The target is plastocyanin from Burkholderiales.

Target sequence: MAAELSIQVLDRDGKPLPDAVVILESTATGARPQPKMEHAIEQEGMRFVPALSVVHLATKVNFVNLDRWDHHVRGGVVGPGGVYLDPSQGYAFRLAGKTPGKSPAREQRQYSQTGPQLLGCHLHASMRGHLYVTDSPWAAVSDAQGQLRLSGVPAGSGRLRVWHADELVETPAMAIQVLEGMAPVRMATQVAPLKKRAPAGPSYGY

Starting minibinder sequence: QNAARTARIDRALKEAGPKIRKHNREKGDEDLLLFYRHTRGDFDRRYGRLTREDLDEIEHNLEQIRRLLQQ

Predicted starting complex, target first:
């Protein structure tokens, strides 16, 4: 029987952790939901939107530039601490700025490696995003209250994984026994609490 | 070579700043101001260490800023 699994992700202090990727790994017998086949990542207001995506190996990711100026998309797989594992194996491409009356520039990619990727723009160091690629049909991103749901989960043994961009050390997978109608699961992490933003550095408005 | 190019870019960025701020006051174009600020910041942060590719990209951004100011 398929179940719905409700999860709340917590920071080091036990407070809700938003923007965490949670993945269920399960070999239990049962129907598997079809993974999302298409996903858009937009560039708008000097940001990637959404700033964090989780997609499947089967997903075609469409990068779309909605700003009026050109952007690069630079990407590659990262390890703990958020550093590109092999800068020579990353990718980069340019998307032309949006012109009135014309369809926005776009480029499509499909990924062959699972794990977190850092998205950036060549000279815009503050323009960053993340993309997590999974081979599991059960993955989601936690909301502002640290909550997420996984649907179509087979009852039985599984393992929950969490990833967050601010993790310095990978959190070990959590063993779980999935039961229909089970209570929400709480996942602790070692991610530091979100701090009030430090005062901004030099103004860009020279 | 790069020094002369860098000086030209610095002058262009300095000239663009007041125009962008005036444009924003008059038109409310916060997105263009944001783009200028990022371009200026990238130039300033890496001053003296800008590669040919960095200078190409910054000049390209300046050309786009000028074009958008005329719209």
């Amino acid at each position: 029987m398929a179940a719905e699994l409700s999860i709340q992700v917590l920071d080091r202090d036990g407070k809700p952790l938003p923007d965490a990727v949670v993945i269920l790994e399960s070999t239990a017998t049962g129907a598997r939901p079809q993974p999302k086949m298409e996903h858009a990542i937009e560039q708008e207001g000097m940001r990637f939107v959404p700033a964090l995506s989780v997609v499947h190996l089967a997903t075609k990711v469409n990068f779309v530039n909605l700003d009026r100026w050109d952007h690069h998309v630079r990407g590659g797989v990262v390890g703990p601490g958020g550093v590109y594992l092999d800068p020579s194996q990353g990718y980069a491409f340019r998307l032309a700025g949006k012109t009135p009356g014309k369809s926005p520039a776009r480029e499509q990619r499909q990924y062959s490696q699972t794990g977190p990727q850092l998205l950036g723009c060549h000279l815009h160091a503050s323009m960053r995003g993340h993309l997590y690629v999974t081979d599991s049909p059960w993955a989601a991103v936690s909301d502002a209250q640290g909550q997420l749901r996984l649907s179509g989960v087979p009852a039985g043994s599984g393992r929950l994984r969490v990833w967050h961009a601010d993790e310095l050390v990978e959190t070990p997978a959590m063993a779980i026994q999935v039961l229909e109608g089970m209570a929400p699961v709480r996942m602790a992490t070692q991610v530091a609490p979100l701090k009030k933003r430090a005062p901004a550095g030099p103004s860009y408005g020279y | 070579q790069n020094a002369a190019r860098t000086a030209r870019i610095d002058r262009a960025l300095k000239e663009a700043g007041p125009k962008i701020r005036k444009h924003n006051r008059e038109k409310g174009d916060e997105d263009l101001l944001l783009f200028y600020r990022h371009t200026r910041g990238d130039f300033d942060r890496r001053y003296g260490r800008l590669t040919r590719e960095d200078l190409d990209e910054i000049e390209h951004n300046l050309e786009q800023i000028r074009r958008l100011l005329q719209q």

All structures and outcomes described here are computed predictions, and none has been measured experimentally.

## Variant 1

The starting design, which serves as the current lead, receives p.Glu57Met and p.Leu68Glu in helix 3. Glu57 forms a salt bridge with target Arg94, hydrogen-bonds to target His72 and touches target Leu123, while Leu68 rests against target Arg68.

The variant scores below the current lead and is dropped. Met57 lies against target His72, His122 and Leu123 without the polar bonds, and binder His60 loses its hydrogen bond to target Arg94. Glu68 gains a salt bridge with target Arg68, which apparently does not offset these losses.

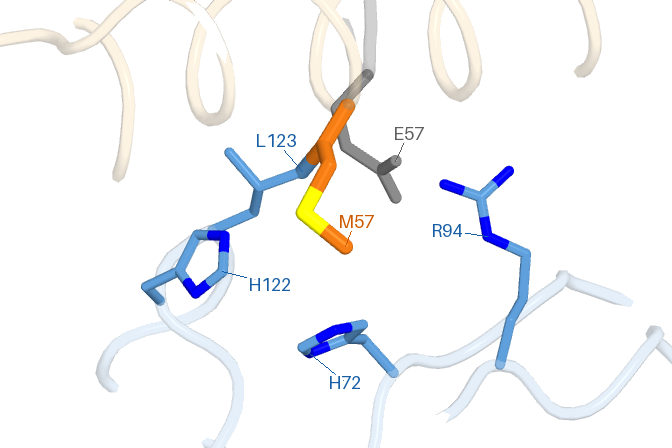
Binder p.Glu57Met, with the old side chain in gray, the new one in orange, and target His72, Arg94, His122 and Leu123 in blue. Only one of the repeated predictions is pictured each time, with dashes for its possible hydrogen bonds; the description keeps to bonds found in a majority of the models.

## Variant 2

Here p.Arg21Ile in helix 1 accompanies p.Asp54Met in helix 3. Arg21 has no persistent contact with the target, whereas Asp54 sits against target Leu123.

Predicted affinity decreases sharply, and neither substitution is kept. The binder can no longer be placed reliably. Since only position 54 was at the interface, loss of its carboxylate is the likelier cause.

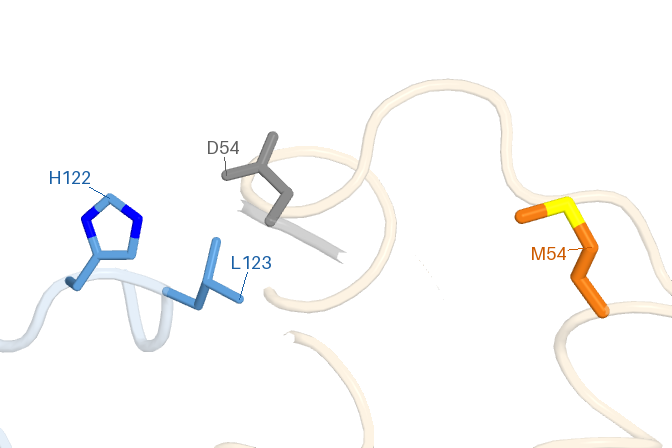
Binder p.Asp54Met near target His122 and Leu123, with the variant superimposed on the earlier pose.

## Variant 3

Two helix 2 aspartates become hydrophobic through p.Asp31Ile and p.Asp44Val. Asp31 grazes target Arg68 and Trp69, and Asp44 grazes target Tyr206.

This pair scores far below the current lead and is discarded. Ile31 settles against target Trp69, Val44 makes no lasting contact, and the binder shifts position. Removing two charges at the interface edge may favor a poorer arrangement, though their effects cannot be separated.

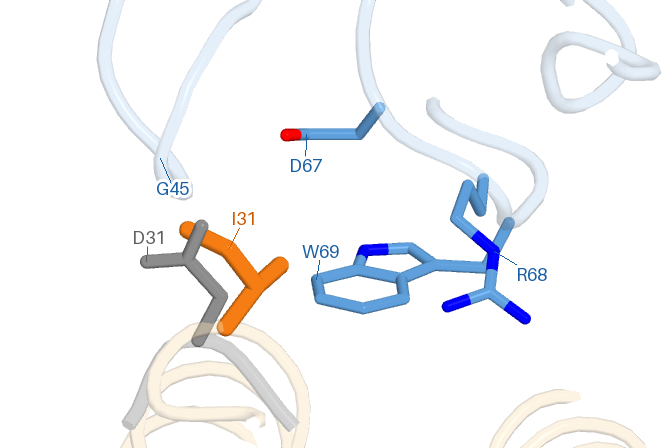
Binder p.Asp31Ile with target Gly45, Asp67, Arg68 and Trp69.

## Variant 4

This variant combines p.Arg21Ser in helix 1 with p.Phe35His, p.Tyr36Met and p.Asp42Leu in helix 2. Phe35 contacts target Met46 and Trp69, and Asp42 contacts target Leu123 and His124. The other two have no regular target partner.

A large decrease in predicted affinity leaves the current lead in place. No dependable binding mode emerges. Histidine may be too polar for the patch that Phe35 covers, and losing Asp42 could also contribute.

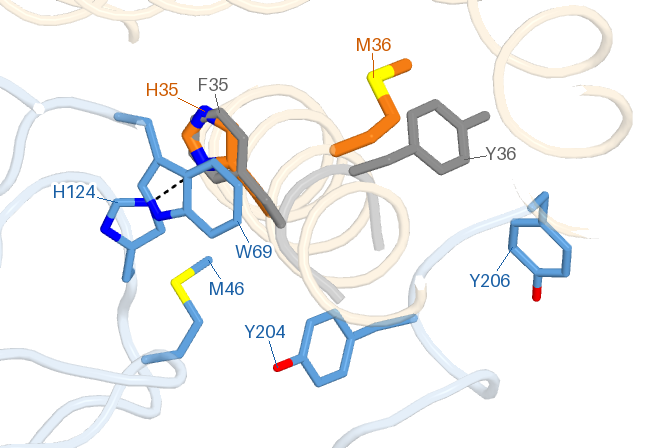
Binder p.Phe35His and p.Tyr36Met with target Met46, Trp69, His124, Tyr204 and Tyr206.

## Variant 5

The substitutions are p.Asp29Tyr, in the loop before helix 2, and p.Gln64Lys, in helix 3. Asp29 forms a salt bridge with target Arg68. Gln64 lies against target Trp69 and Asp70 and hydrogen-bonds to the latter's backbone.

The variant scores far below the current lead and is rejected. Its placement is uncertain, plausibly because tyrosine cannot form the salt bridge and lysine lacks the hydrogen-bonding geometry of an amide.

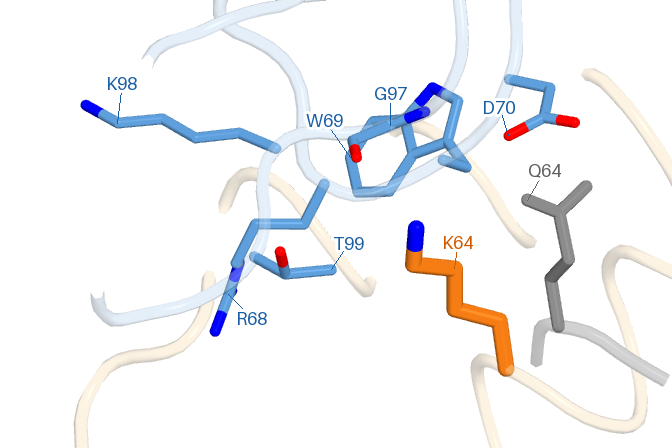
Binder p.Gln64Lys with target residues including Arg68, Trp69, Asp70 and Lys98.

## Variant 6

Aspartate enters helices 2 and 3 through p.Phe35Asp and p.Glu57Asp. Phe35 covers target Met46 and Trp69, while Glu57 bonds to target His72 and Arg94.

Predicted affinity decreases steeply, so the pair is set aside. With no reliable complex to inspect, two explanations are plausible: Asp35 brings a charge to a nonpolar patch, and Asp57 may be too short to reach the glutamate's partners.

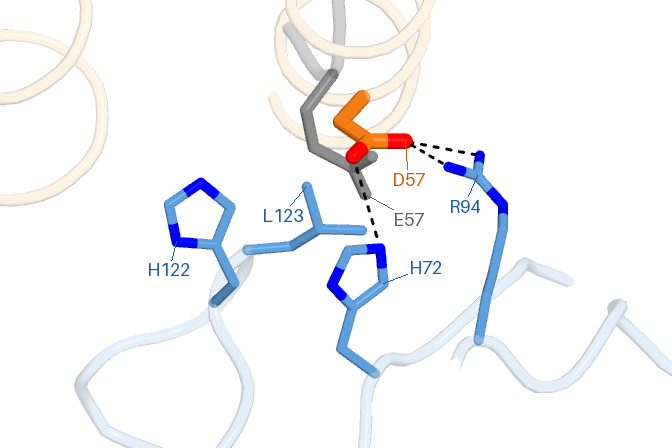
Binder p.Glu57Asp with target His72, Arg94, His122 and Leu123.

## Variant 7

This variant pairs p.Asp31Met in helix 2 with p.Leu68Gln in helix 3. Asp31 makes marginal contact with target Arg68 and Trp69, and Leu68 leans on the same arginine.

It scores far below the current lead and is not retained. Met31 contacts target Gly45 and Trp69, and Gln68 hydrogen-bonds to target Arg68. These reasonable-looking contacts do not explain the decline.

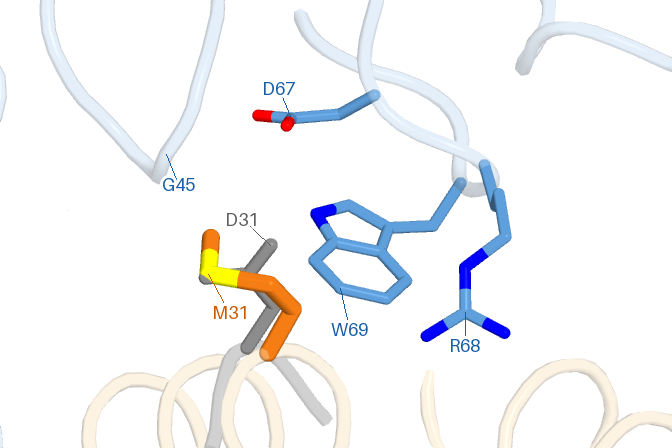
Binder p.Asp31Met beside target Gly45, Asp67, Arg68 and Trp69.

## Variant 8

In helix 2, p.Arg45Glu reverses a charge, and in helix 3, p.Glu53Asp shortens an acid. Arg45 hydrogen-bonds to target Tyr204, and Glu53 touches target His122.

Predicted affinity is essentially unchanged, and the current lead stays. Neither new residue keeps a steady hold on the target, which suggests that both original contacts are dispensable.

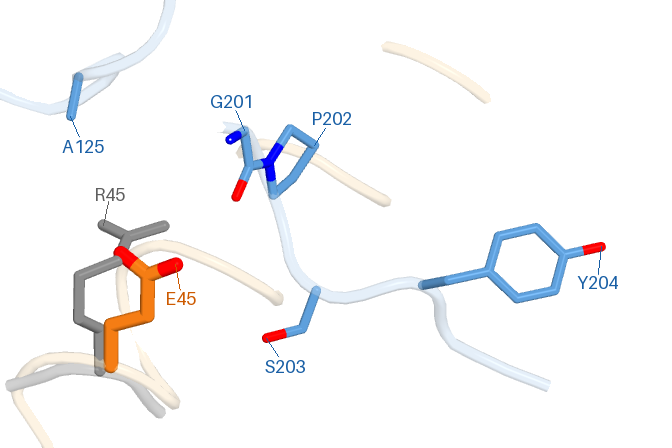
Binder p.Arg45Glu with target Ala125 and the target stretch from Gly201 to Tyr204.

## Variant 9

Helix 2 receives p.Leu32Lys and p.Asp42Phe. Leu32 only brushes target Arg68 and Trp69, while Asp42 rests on target Leu123 and His124.

The variant scores far below the current lead and is dropped. It has no well-defined position on the target. Phenylalanine may be too bulky or nonpolar for position 42, and Lys32 may be repelled by target Arg68.

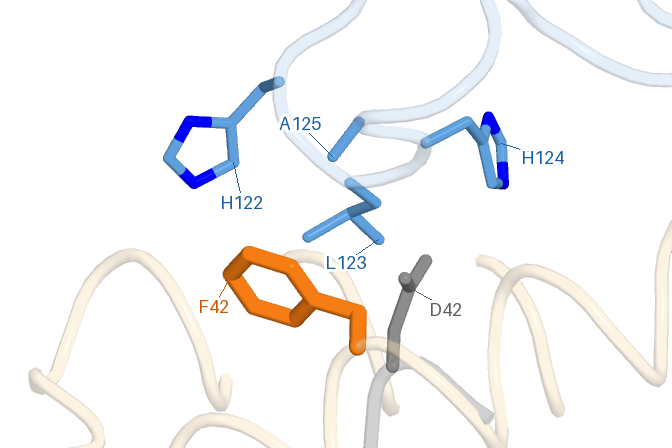
Binder p.Asp42Phe with target His122, Leu123, His124 and Ala125.

## Variant 10

The substitutions are p.Gln1Ser at the N terminus, p.Pro18Val in helix 1, and p.Asp31Gln and p.His38Val in helix 2. Gln1 and Pro18 lack stable target contacts, and Asp31 skims target Arg68 and Trp69. His38 contacts target Met46 and hydrogen-bonds to target Ser126.

Predicted affinity increases, and the variant becomes the current lead with all four substitutions. Val38 gives up the hydrogen bond but fits against target Met46 and His124, while Gln31 remains peripheral. Binder Leu34 and Arg46 gain contacts with target Tyr206 and Leu123, respectively.

A compact nonpolar residue may seat helix 2 better, and removing proline may stabilize helix 1, although Val18, like Ser1, stays off the interface. No single substitution can be credited.

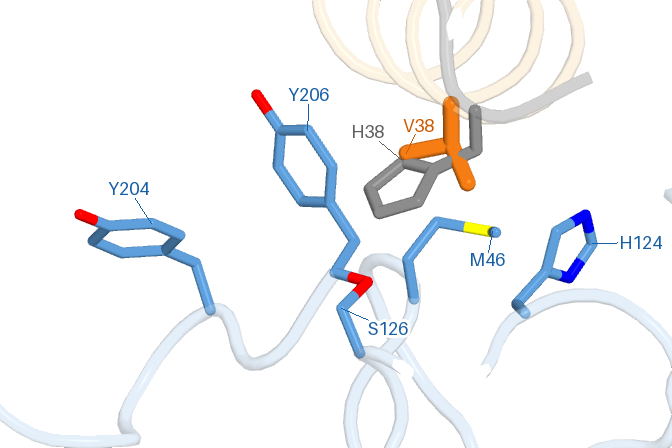
Binder p.His38Val with target Met46, His124, Ser126, Tyr204 and Tyr206.

## Variant 11

Two helix 3 residues shrink through p.Ile58Gly and p.Asn61Ala. Ile58 lightly touches target Leu123, and Asn61 lightly touches target Leu123 and His124.

The variant scores above the current lead and replaces it. Gly58 remains marginal and Ala61 has no persistent target contact, but contacts along helix 2 change. Binder Thr39 gains a hydrogen bond to target His124 and Gln31 closes onto target Trp69, while some contacts lapse, including that of Val38 with target His124. Less bulk may let the target's Leu123–His124 loop settle better against the two helices.

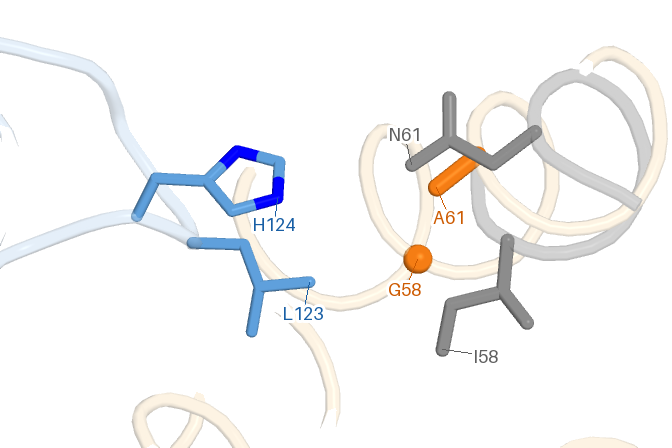
Binder p.Ile58Gly and p.Asn61Ala with target Leu123 and His124.

## Variant 12

Next come p.Gln31Phe in helix 2 and p.Gly58Leu in helix 3. Gln31 lies against target Trp69, and Gly58 just reaches target Leu123.

Predicted affinity decreases greatly, and neither substitution is carried forward. The modelled placement is unreliable. Leucine may refill useful space near target Leu123, and phenylalanine may suit position 31 poorly, consistent with the isoleucine and methionine variants.

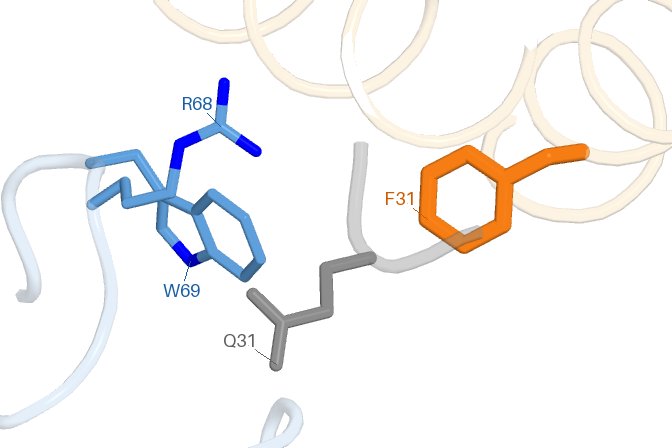
Binder p.Gln31Phe near target Arg68 and Trp69, with the variant overlaid on the earlier pose.

## Variant 13

This variant carries p.Leu34Ser in helix 2 and p.Glu53Ile in helix 3. Leu34 covers target Gly45 and Met46, and Glu53 touches target His122.

Scoring far below the current lead, it is discarded. No clear binding mode is predicted. Serine probably cannot replace leucine's nonpolar packing, and the Glu53 contact appears dispensable in variant 8, although isoleucine there could carry its own penalty.

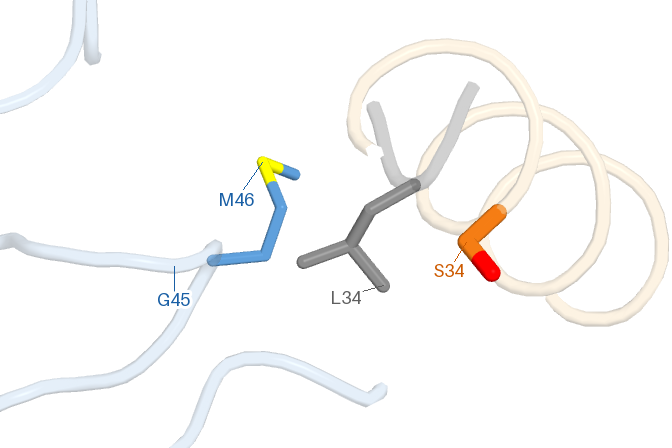
Binder p.Leu34Ser near target Gly45 and Met46, with the variant superimposed on the earlier pose.

## Variant 14

The set comprises p.Gln31Phe and p.Phe35Leu in helix 2, p.Leu50Gln in the following loop, and p.Glu57Phe in helix 3. Gln31 and Phe35 share target Trp69, Phe35 also meets target Met46, and Leu50 grazes target Leu123. Glu57 contacts target His72 and His122 and pairs with target Arg94.

Predicted affinity decreases sharply, and the current lead is retained. The binder's position is unresolved. Loss of the Glu57 salt bridge and altered packing around target Trp69 are both plausible causes.

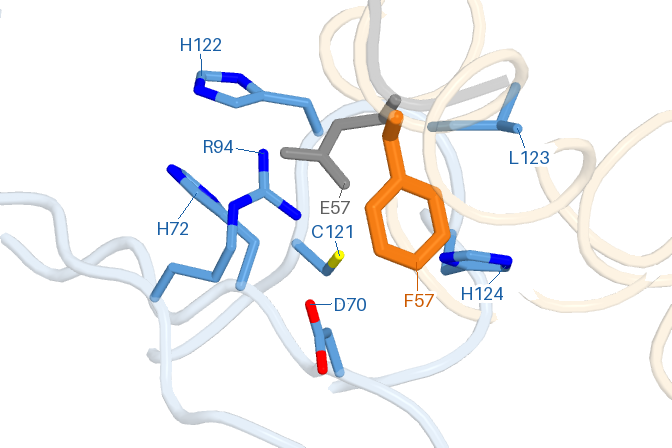
Binder p.Glu57Phe, overlaid on the earlier pose, with target residues including His72, Arg94 and His122.

## Variant 15

Here p.Arg45Met in helix 2 joins p.Leu68Tyr in helix 3. In the current lead, Arg45 only brushes target Ser126, while Leu68 sits against target Arg68 and Trp69.

The pair scores far below the current lead and is not kept. Met45 has no lasting target contact. Tyr68 touches target Arg68 and hydrogen-bonds to its backbone but loses target Trp69. Because variant 8 tolerates replacing Arg45, a poorer fit at position 68 is the likelier explanation.

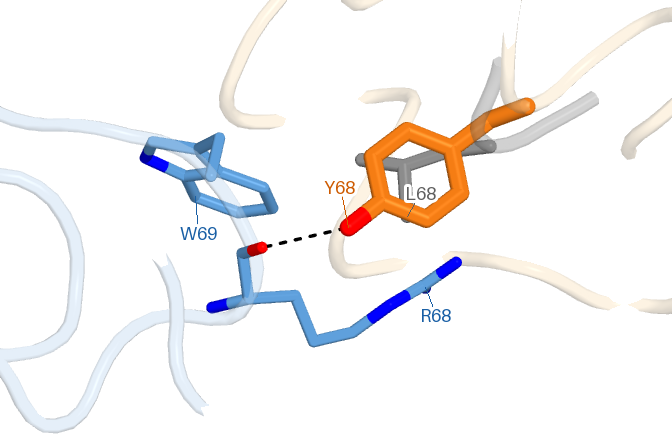
Binder p.Leu68Tyr with target Arg68 and Trp69.

## Variant 16

The loop substitutions p.Asp29Glu and p.Thr51Ser accompany p.Gln31Asp in helix 2 and p.Asp54Glu in helix 3. Asp29 pairs with target Arg68, Gln31 contacts target Trp69, and Thr51 grazes target Tyr206. Asp54 lies against target His122 and Leu123 and hydrogen-bonds to the latter's backbone.

The variant scores level with the current lead, which stays. Glu29 and Asp31 both form salt bridges with target Arg68, and Ser51 makes no steady contact. Glu54 keeps the packing but not the hydrogen bond. These polar exchanges seem tolerated, or their gains and losses may cancel.

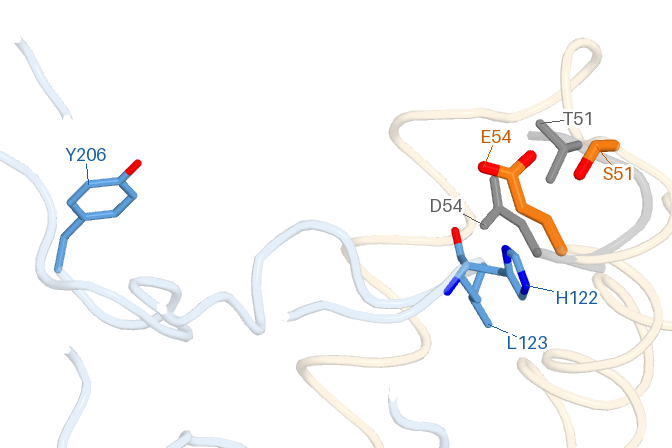
Binder p.Asp54Glu and p.Thr51Ser with target His122, Leu123 and Tyr206.

## Variant 17

This variant combines p.Phe35Met in helix 2, p.Thr51Val in the loop, and p.Asp54Val and p.His60Tyr in helix 3. Phe35 covers target Met46 and Trp69, Thr51 skims target Tyr206, and Asp54 engages target His122 and Leu123. His60 hydrogen-bonds to target Asp70 and Arg94.

A large decrease in predicted affinity rules out the set. No trustworthy complex results, probably because aromatic packing and two polar sites are disturbed together.

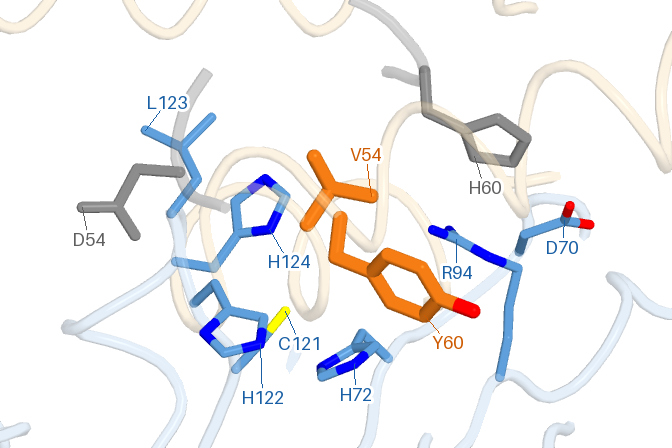
Binder p.His60Tyr and p.Asp54Val, superimposed on the earlier pose, with target residues including Asp70, Arg94, His122 and Leu123.

## Variant 18

The substitutions are p.Val38Ile and p.Asp42Tyr in helix 2, p.Thr51Val in the loop, and p.Asp54Leu in helix 3. Val38 contacts target Met46, and Thr51 brushes target Tyr206. Asp42 lies along target His124 to Ser126, hydrogen-bonding to that serine's side chain and backbone, while Asp54 bonds to the backbone of target Leu123.

The variant scores far below the current lead and is rejected. The binder shifts, with Ile38 against target Met46 and His124 and Tyr42 against target Leu123 to Ala125. Val51 and Leu54 make no stable target contact. The new packing probably cannot replace the hydrogen bonds of the two aspartates.

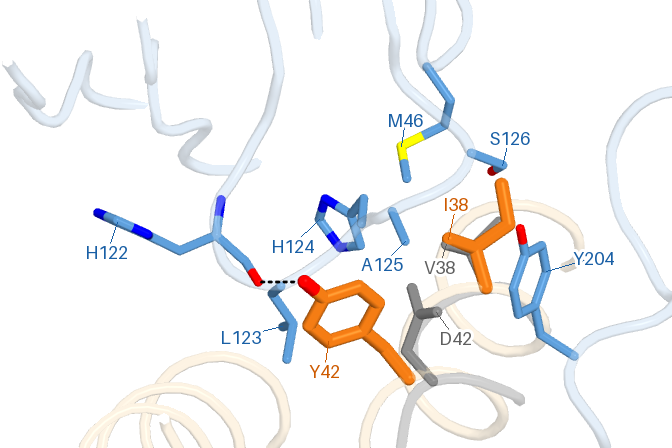
Binder p.Asp42Tyr and p.Val38Ile near target residues including Met46, His124 and Ser126, with the old binder overlaid on the new pose.

## Final design and target preferences

Variant 11 is the best design overall and scores far above the start, with a confidently predicted interface. It carries p.Gln1Ser, p.Pro18Val, p.Asp31Gln, p.His38Val, p.Ile58Gly and p.Asn61Ala.

Final sequence: SNAARTARIDRALKEAGVKIRKHNREKGDEQLLLFYRVTRGDFDRRYGRLTREDLDEGEHALEQIRRLLQQ

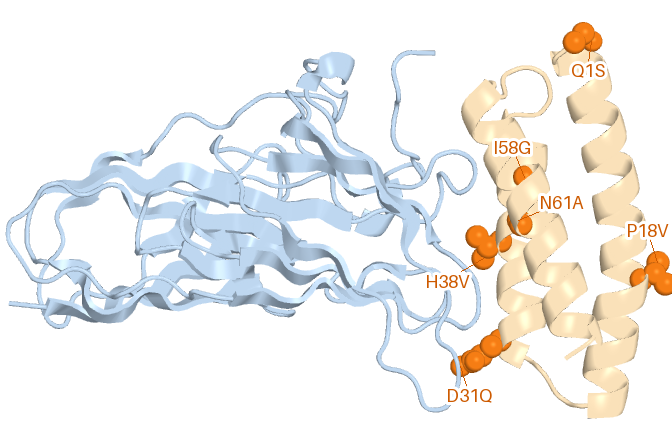
The whole final complex, with the target in pale blue, the binder in pale orange, and side chains that differ from the start as orange spheres.

Every variant changes several residues, so preferences at individual positions are inferred. On binder helix 2, the predictions favor nonpolar cover for target Gly45, Met46 and Trp69, supplied by Leu34, aromatic Phe35 and compact Val38. Leu68 on helix 3 extends this cover to target Arg68 and Trp69.

Around that patch, they favor specific polar partners: an acid at binder position 29 for target Arg68, Thr39 for target His124, Asp42 for target Ser126, and an acid at position 54 beside target His122 and Leu123. Binder Glu57, His60 and Gln64 complete the network at target Asp70, His72 and Arg94. Small residues are preferred at binder positions 58 and 61, and glutamine or aspartate at 31, while positions 45 and 53 tolerate at least some change.

The predictions argue against hydrophobic or aromatic replacements at binder positions 31, 42, 54 and 57, against restoring bulk at 58, and against replacing Leu34, Phe35 or Leu68, even where a replacement adds a modelled hydrogen bond or salt bridge.